The binder covers a patch on a DUF1636 domain-containing protein from Alphaproteobacteria, where a loop rich in aspartate and alanine meets helical segments and the side chains of nearby strands. Charged groups, exposed backbone and hydrophobic side chains lie close together here. All structures and effects below are computed, and none has been confirmed by experiment.

Target sequence: MTAACMQGCTRSVALSVRAPGKMAYLFGETGIADVVDIVTFIEMYSASPDGDLADARPLGQLRFKAIARIPA

The starting binder, an antibody Fv: VH: QVQLVQSGAEVKKPGASVKVSCKASGYTFTDRSITWVRQAPGQGLEWMGWIIIKERRTNYAQRLQGRVTMTTDTSTSTAYMELRSLRSDDTAVYYCARFNNRGLFSPDQYFDPWGQGTLVTVSS VL: DIQMTQSPSSLSASVGDRVTITCRASQSININLNWYQQKPGKAPKLLISAASNLHSGVPSRFSGSGSGTDFTLTISSLQPDDFATYYCQQTFSSSETFGQGTKLEIK

Predicted starting complex, target first:
Amino acid sequence: MTAACMQGCTRSVALSVRAPGKMAYLFGETGIADVVDIVTFIEMYSASPDGDLADARPLGQLRFKAIARIPA
Amino acid sequence: QVQLVQSGAEVKKPGASVKVSCKASGYTFTDRSITWVRQAPGQGLEWMGWIIIKERRTNYAQRLQGRVTMTTDTSTSTAYMELRSLRSDDTAVYYCARFNNRGLFSPDQYFDPWGQGTLVTVSS
Amino acid sequence: DIQMTQSPSSLSASVGDRVTITCRASQSININLNWYQQKPGKAPKLLISAASNLHSGVPSRFSGSGSGTDFTLTISSLQPDDFATYYCQQTFSSSETFGQGTKLEIK
Repeated sequence: MTAACMQGCTRSVALSVRAPGKMAYLFGETGIADVVDIVTFIEMYSASPDGDLADARPLGQLRFKAIARIPA
Repeated sequence: QVQLVQSGAEVKKPGASVKVSCKASGYTFTDRSITWVRQAPGQGLEWMGWIIIKERRTNYAQRLQGRVTMTTDTSTSTAYMELRSLRSDDTAVYYCARFNNRGLFSPDQYFDPWGQGTLVTVSS
Repeated sequence: DIQMTQSPSSLSASVGDRVTITCRASQSININLNWYQQKPGKAPKLLISAASNLHSGVPSRFSGSGSGTDFTLTISSLQPDDFATYYCQQTFSSSETFGQGTKLEIK
């Protein structure tokens, strides 16, 4: 059930983040527990002109879910 | 010839502030984070915090929240650590160190090089 | 914060001895563990990163092993230059804490 479980759902999702002219990022197995770290990532990504982050330590557990970085 | 060169030793009274500098050379300063670590006499290493220069983001040790500020001046490739409201137990050698990683998400992360250390003595 | 506990706190050994120092994390840190050497009056020097990767210029008598919570630094044949304090450091969390140190003294 893909629309599954907007409330009690534990289904993992893939997260892709990209913007024109910026490095693209793919994370796997993200869920509700990652929301705070995802917000942090979006803040850092938005503030980065080329999206090429130098340091992933602010991302907490999200950094262990990174699958790929794709140059612009 | 990556180097971090720190400012000289300081003697301070309780309640004062100290600002230690760390001048980087031999690499692109904004590409790497700087971490600060201190060591009280006869004691182990205490992580103080780091600054990610490119993203202008800091993280401080819980025990130092409210008393420490880490900043940079990119025009001089210099990092600064300011510790306010000094107490005698802040007497320590203060080190800066460059954060390295083999890849953004790599577990191979470490501090190299370290600055030579700055002794801060807090006495009445 | 992740606590790093080193064992022993100090030890005495002779030149030529095999020395083992351990480091235990309060939770799994995978392989995000470094070892540093520090001599009196000097900045720490990186020996090993990612639990087992020998840093450039470090003598091959140093080795590291472990994953999860238990890690070991081994000096296969102790030399006079090796009398120092050794620190482990976790890099798993953003608060990158150190062990309390292990002082290695000449017997």

Residues are numbered sequentially along each chain, without an antibody numbering scheme. At the start, the heavy chain lies across the target's stretch from Asp52 to Pro58 and reaches Tyr25, Phe27 and Arg69, while the light chain meets the target's Arg57, Arg63 and Phe64.

## Mutant 1: heavy-chain 52, 55 and 99

Swapping heavy-chain Ile52 to Glu, Glu55 to Ile and Phe99 to Trp is computed to be unfavorable. Position 52, in CDR-H2, loses the target's Pro58 and puts a carboxylate beside its Asp55, a plausible source of repulsion. Ile55 settles against the target's Met44, Ala47 and Ser48, while Trp99 keeps the phenylalanine's partners. The starting design stays.

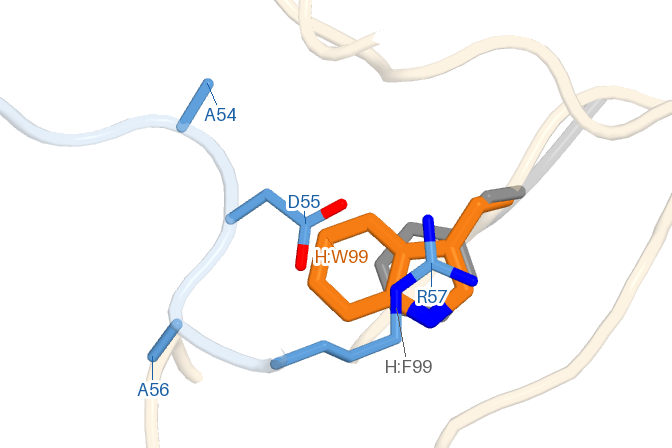
Heavy-chain Phe99 to Trp, with the old side chain gray, the new one orange, and target Ala54, Asp55, Ala56 and Arg57 blue. Each close-up shows one of several predicted models, with close polar atoms joined by dashes; the text counts only contacts that most of the models share.

## Mutant 2: heavy-chain 33, light-chain 93

With heavy-chain Ser33 to Arg and light-chain Ser93 to Ala, the modelled interaction gets much weaker. Ser33, in CDR-H1, hydrogen-bonds to the target's Asp55, whereas Ser93 only grazes its Arg63. Arginine complements aspartate in charge but may be too long for this spot. The mutant cannot be placed reliably, so that remains a guess.

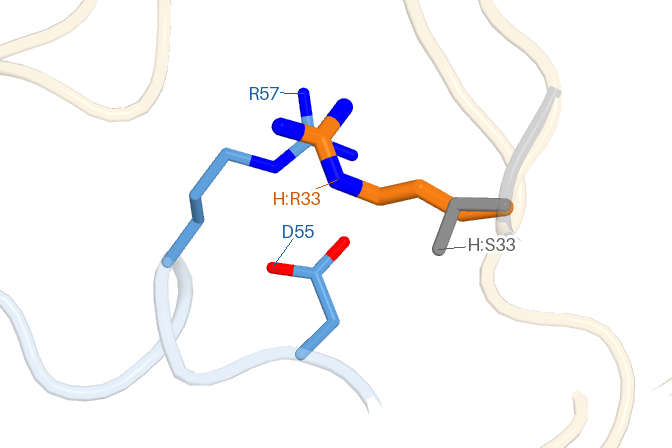
Heavy-chain Ser33 to Arg, laid onto the earlier design's pose, with target Asp55 and Arg57.

## Mutant 3: heavy-chain 54, light-chain 92 and 96

Heavy-chain Lys54 to Asp, with light-chain Phe92 to Ile and Glu96 to Trp, gives a far poorer predicted binder. Its position on the target is uncertain. The swaps remove the lysine that bonds to the backbone of target Asp52, the ring against target Phe64 and the salt bridge to target Arg57. Any of these could matter.

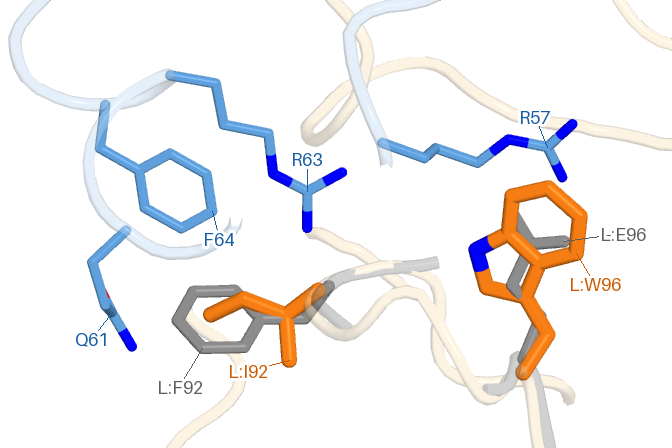
Light-chain Phe92 to Ile and Glu96 to Trp, laid onto the earlier design's pose, with target Arg57, Gln61, Arg63 and Phe64.

## Mutant 4: heavy-chain 99 and 111, light-chain 92

This mutant changes heavy-chain Phe99 to Glu and Phe111 to Asp, plus light-chain Phe92 to Asp, and is predicted to bind more weakly. Glu99 brings a like charge near the target's Asp55, and Asp111 finds no lasting partner. Asp92 keeps its backbone hydrogen bond to target Arg63, which needs no particular side chain, but loses Phe64. Heavy-chain Leu104 also slips off part of the target loop.

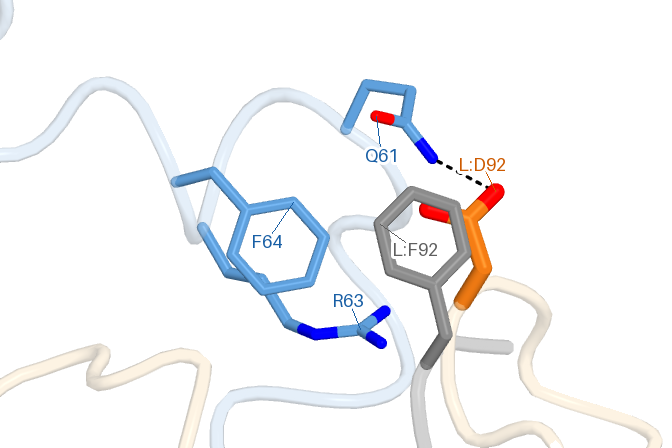
Light-chain Phe92 to Asp, with target Gln61, Arg63 and Phe64.

## Mutant 5: heavy-chain 99, light-chain 91 and 92

Combining heavy-chain Phe99 to Ser with light-chain Thr91 to Ile and Phe92 to Gly is computed to be strongly unfavorable. Gone are the rings that rest against the target's Asp55 and Arg57 (Phe99) and its Phe64 (Phe92). Serine and glycine probably leave gaps, although no dependable arrangement emerges to show it.

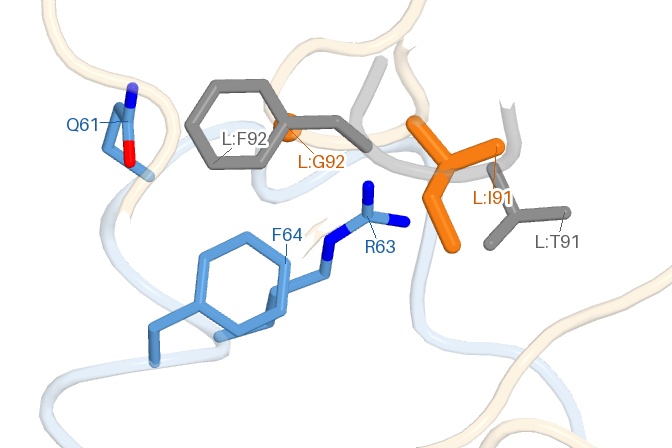
Light-chain Phe92 to Gly and Thr91 to Ile, with target Gln61, Arg63 and Phe64.

## Mutant 6: heavy-chain 52, 99 and 111

The heavy-chain swaps Ile52 to Tyr, Phe99 to Trp and Phe111 to Tyr make the modelled interaction weaker. Tyr52 reaches the target's Met44 and bonds to the backbone of Ala54, but gives up Pro58. Tyr111 hydrogen-bonds to target Arg57, while light-chain Glu96 no longer lies snugly against that arginine. The added bulk may disturb the fit more than the new bonds help.

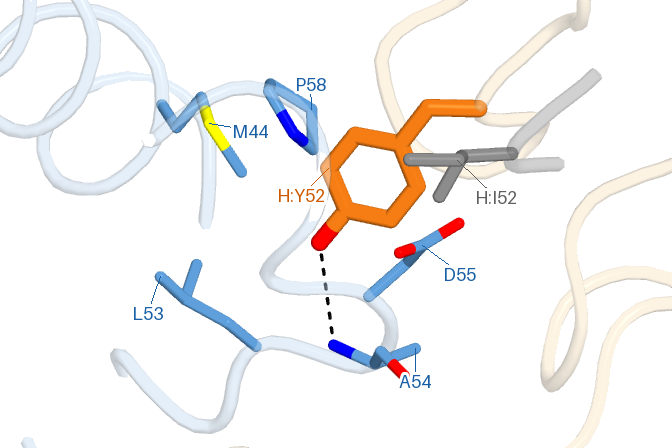
Heavy-chain Ile52 to Tyr, with target Met44, Leu53, Ala54, Asp55 and Pro58.

## Mutant 7: heavy-chain 54 and 111, light-chain 96

Changing heavy-chain Lys54 to Leu and Phe111 to Trp, and light-chain Glu96 to Thr, yields a poorer predicted binder. Leucine cannot replace the lysine's hydrogen bond to the backbone of target Asp52, and threonine drops the salt bridge to target Arg57. Trp111 stays marginal to the interface, offering little in return.

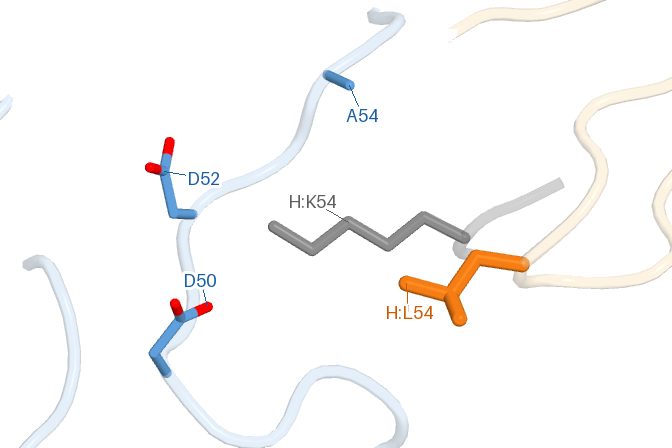
Heavy-chain Lys54 to Leu, with target Asp50, Asp52 and Ala54.

## Mutant 8: heavy-chain 52, light-chain 96

With heavy-chain Ile52 to Trp and light-chain Glu96 to Gln, the Fv is predicted to bind far more weakly. The resulting complex is too uncertain to read. Tryptophan may crowd the target's Asp55 and Pro58, and glutamine keeps glutamate's shape without the charge that pairs with target Arg57.

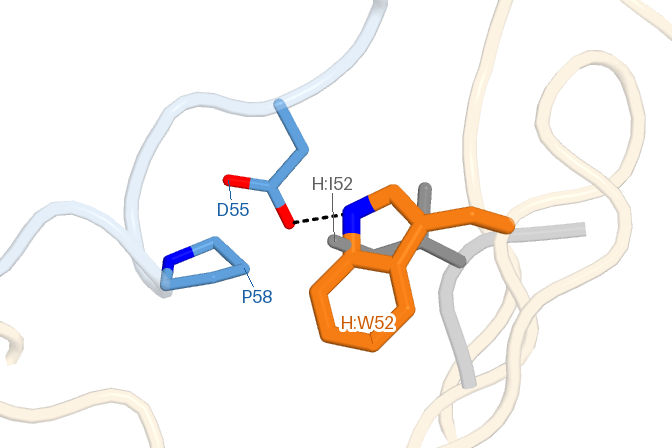
Heavy-chain Ile52 to Trp, with target Asp55 and Pro58.

## Mutant 9: heavy-chain 52 and 104, light-chain 93

Heavy-chain Ile52 to His and Leu104 to Ile, together with light-chain Ser93 to Arg, are computed to be unfavorable. His52 adds a bond to the backbone of target Asp55, Ile104 keeps the leucine's partners, and Arg93 reaches target Gln61. These contacts do not explain the decline, though heavy-chain Lys54 loses its bond to target Asp52. The starting design remains the best design so far.

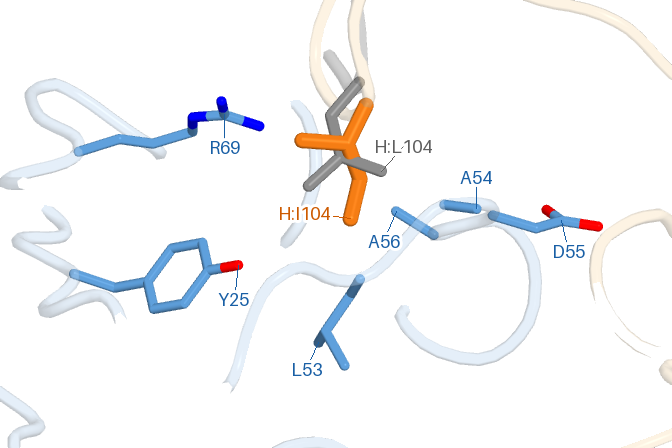
Heavy-chain Leu104 to Ile, with target Tyr25, Leu53, Ala54, Asp55, Ala56 and Arg69.

## Mutant 10: light-chain 32 and 92

Swapping light-chain Asn32 to Tyr and Phe92 to Tyr makes the modelled interaction stronger. In CDR-L1, Tyr32 lies against the target's Phe64, which asparagine only brushes. In CDR-L3, Tyr92 keeps its contacts with target Arg63 and Phe64, and adds a hydrogen bond to Gln61. Enclosing Phe64 with aromatic rings plausibly helps, though heavy-chain Glu55 also gains a bond to target Ser48. Both swaps carry forward.

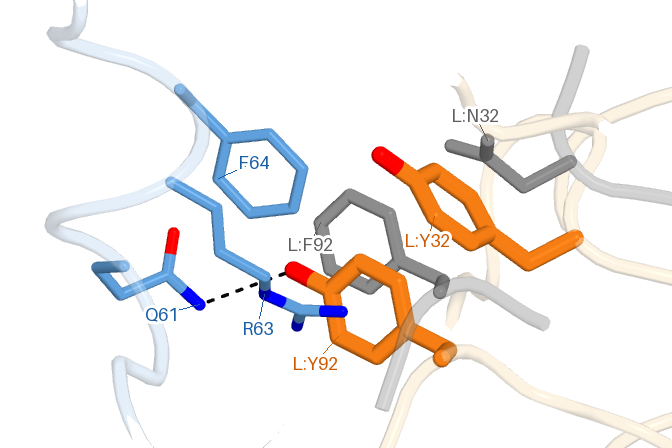
Light-chain Phe92 to Tyr and Asn32 to Tyr, with target Gln61, Arg63 and Phe64.

## Mutant 11: heavy-chain 99, 101 and 109

The CDR-H3 swaps Phe99 to Leu, Asn101 to Lys and Gln109 to Tyr give a better predicted binder. Leu99 leaves the target's Asp55 but stays against its Arg57. Lys101 preserves a bond to the backbone of target Ala54 and adds close contact there. Tyr109 bonds to the backbone of target Ala56 and leans on Arg57, which glutamine hardly reaches. The credit cannot be divided, and all three join the best design so far.

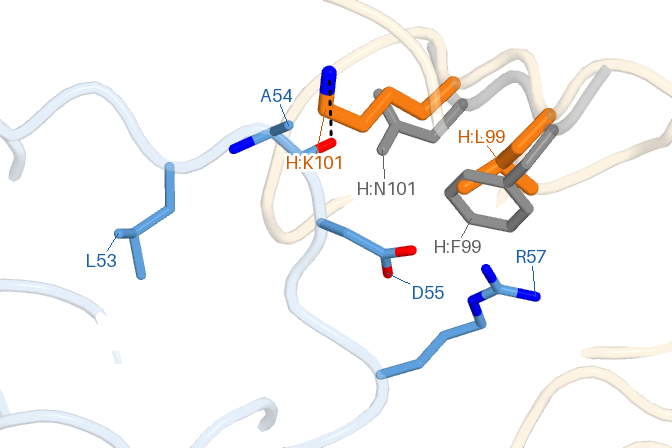
Heavy-chain Phe99 to Leu and Asn101 to Lys, with target Leu53, Ala54, Asp55 and Arg57.

## Mutant 12: heavy-chain 52, 57 and 99

With heavy-chain Ile52 to Val, Arg57 to Ala and Leu99 to Asn, the modelled interaction gets much weaker. Val52 keeps the isoleucine's partners. Ala57 retains the target's Pro58 but loses Met44 and the salt bridge to Glu43. Asn99 trades nonpolar contact with target Arg57 for a hydrogen bond, and heavy-chain Lys101 and Leu104 lose some hold on the target loop. The swaps are dropped.

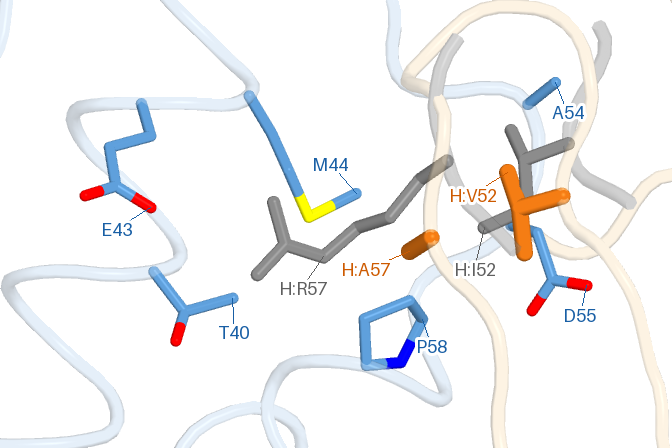
Heavy-chain Ile52 to Val and Arg57 to Ala, with target Thr40, Glu43, Met44, Ala54, Asp55 and Pro58.

## Mutant 13: heavy-chain 52, 57 and 102

With heavy-chain Ile52 to Val, Arg57 to Val and Arg102 to Lys, the Fv is predicted to bind more tightly. Val57 also forgoes the salt bridge to target Glu43 but, unlike alanine, touches both Met44 and Pro58. Nonpolar contact may therefore matter more here than charge, although this mutant also keeps Leu99. Val52 holds its partners, Lys102 has no steady one, and heavy-chain Thr35 gains a hydrogen bond to target Arg57. This becomes the best design so far.

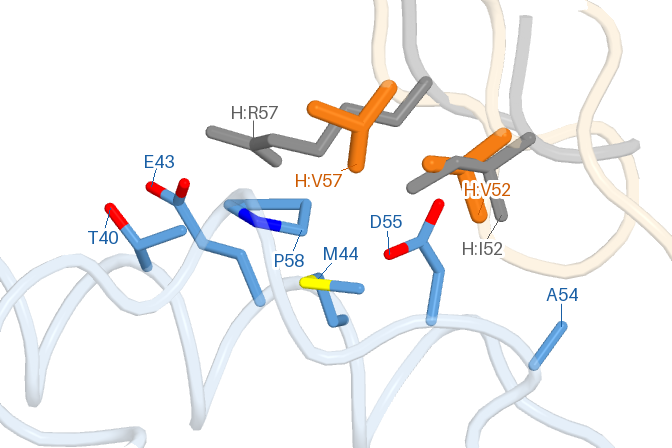
Heavy-chain Ile52 to Val and Arg57 to Val, with target Thr40, Glu43, Met44, Ala54, Asp55 and Pro58.

## Mutant 14: heavy-chain 50 and 105, light-chain 32

Exchanging heavy-chain Trp50 to Tyr and Phe105 to Tyr, and light-chain Tyr32 to Trp, is computed to be unfavorable. Phe105 nestles among the target's Tyr25, Phe27, Ala56, Leu59, Arg63, Ala66 and Arg69, while Tyr105 keeps only Arg69. Its hydroxyl may not fit this largely nonpolar pocket. Tyr50 preserves the tryptophan's contacts, but Trp32 loses target Arg63.

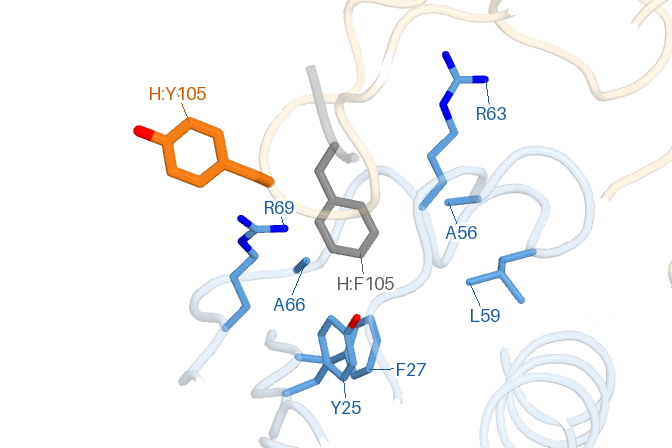
Heavy-chain Phe105 to Tyr, with target Tyr25, Phe27, Ala56, Leu59, Arg63, Ala66 and Arg69.

## Mutant 15: heavy-chain 31 and 104

Heavy-chain Asp31 to Gln and Leu104 to Phe produce a poorer predicted binder. Position 31 remains peripheral. Phe104 adds the target's Ala54 and Leu59 to the leucine's partners, yet heavy-chain Phe105 loses target Ala56 and heavy-chain Glu55 loses target Ser48. The larger ring may gain its contacts at the expense of other residues.

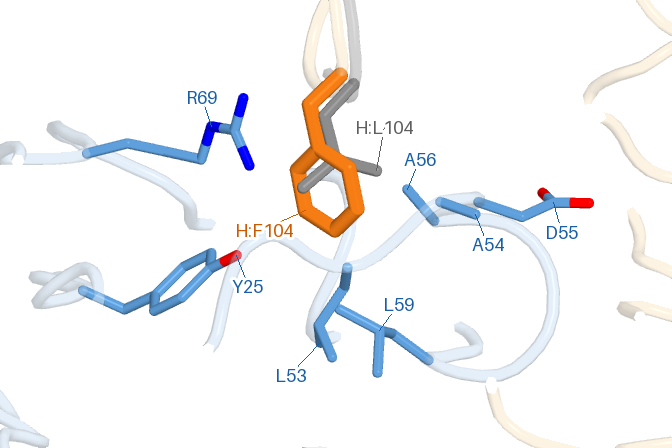
Heavy-chain Leu104 to Phe, with target Tyr25, Leu53, Ala54, Asp55, Ala56, Leu59 and Arg69.

## Mutant 16: heavy-chain 35, 104 and 109

After heavy-chain Thr35 to Leu, Leu104 to Arg and Tyr109 to Phe, the Fv is predicted to bind much more weakly. Arg104 forms a salt bridge with the target's Asp52 but abandons Tyr25, Leu53, Asp55 and Ala56. The other swaps remove hydroxyl groups, and with them the hydrogen bonds to target Arg57 and the backbone of Ala56. The new charge pair apparently cannot cover these losses.

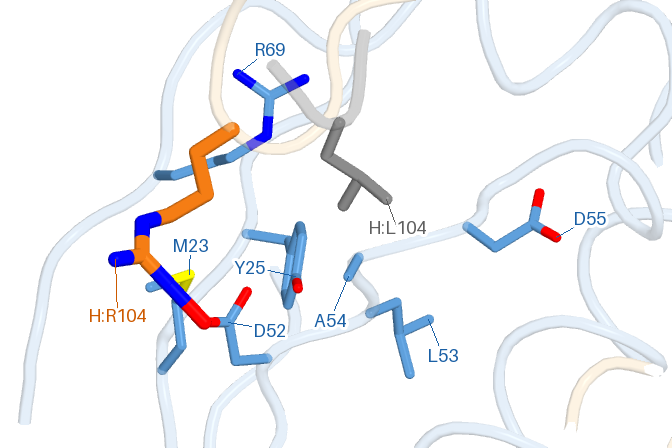
Heavy-chain Leu104 to Arg, with target Met23, Tyr25, Asp52, Leu53, Ala54, Asp55 and Arg69.

## Mutant 17: heavy-chain 33 and 104

Heavy-chain Ser33 to Glu with Leu104 to Ile is computed to be strongly unfavorable. Glu33 replaces a hydrogen bond to the target's Asp55 with a like charge beside it, a probable penalty. Ile104 exchanges target Tyr25 for Ala54, and heavy-chain Thr35 loses its bond to target Arg57. Neither swap is kept.

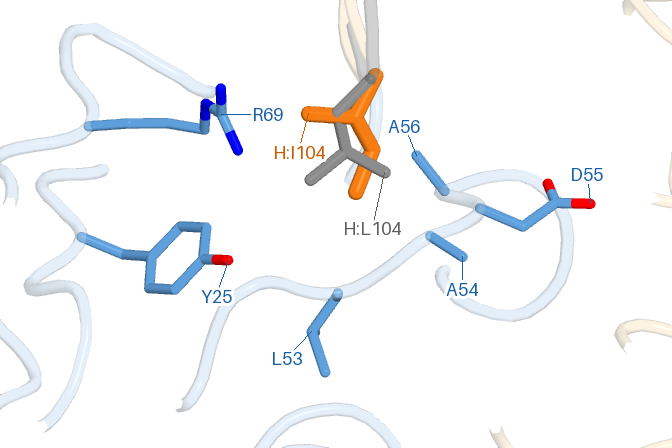
Heavy-chain Leu104 to Ile, with target Tyr25, Leu53, Ala54, Asp55, Ala56 and Arg69.

## What the predictions favor

The best design overall is mutant 13, which includes the swaps of mutants 10 and 11. It is a far better predicted binder than the start, with a confidently modelled interface.

Final sequence: VH: QVQLVQSGAEVKKPGASVKVSCKASGYTFTDRSITWVRQAPGQGLEWMGWIVIKERVTNYAQRLQGRVTMTTDTSTSTAYMELRSLRSDDTAVYYCARLNKKGLFSPDYYFDPWGQGTLVTVSS VL: DIQMTQSPSSLSASVGDRVTITCRASQSINIYLNWYQQKPGKAPKLLISAASNLHSGVPSRFSGSGSGTDFTLTISSLQPDDFATYYCQQTYSSSETFGQGTKLEIK

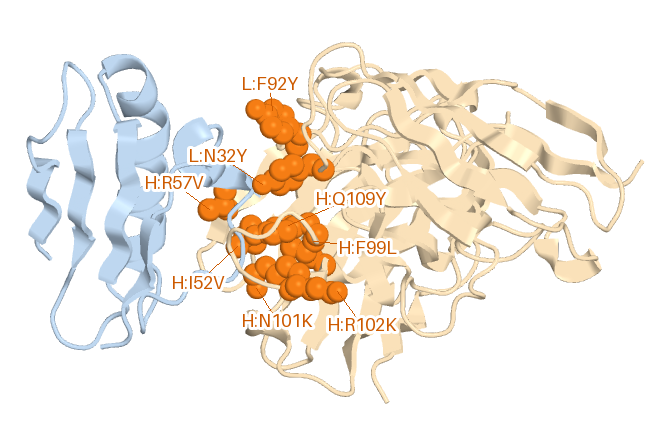
The whole final complex, with the target pale blue, the binder pale orange and side chains that differ from the start as orange spheres.

Because swaps come in groups, the preference at any single position is an inference. The predictions favor heavy-chain Leu104 and Phe105 on the nonpolar surface around the target's Tyr25, Phe27 and Leu53, and tyrosines at light-chain 32 and 92 against its Phe64. Compact, branched side chains at heavy-chain 52 and 57 suit the target's Pro58 and neighboring Met44.

The target's Arg57 is best served by a negative charge at light-chain 96, a hydrogen bond from heavy-chain Thr35, and close contact from heavy-chain Trp50, Leu99 and Tyr109. The target's acidic loop favors hydrogen-bond donors: a small heavy-chain Ser33 for Asp55, and heavy-chain Lys54, Lys101 and Tyr109 for the backbone, with Lys54 also pairing with target Asp50.

The predictions argue against new carboxylates beside target Asp55, bulky rings at heavy-chain 52, a hydroxyl at heavy-chain 105, and trading the snug fit of heavy-chain Leu104 for extra bulk or a salt bridge.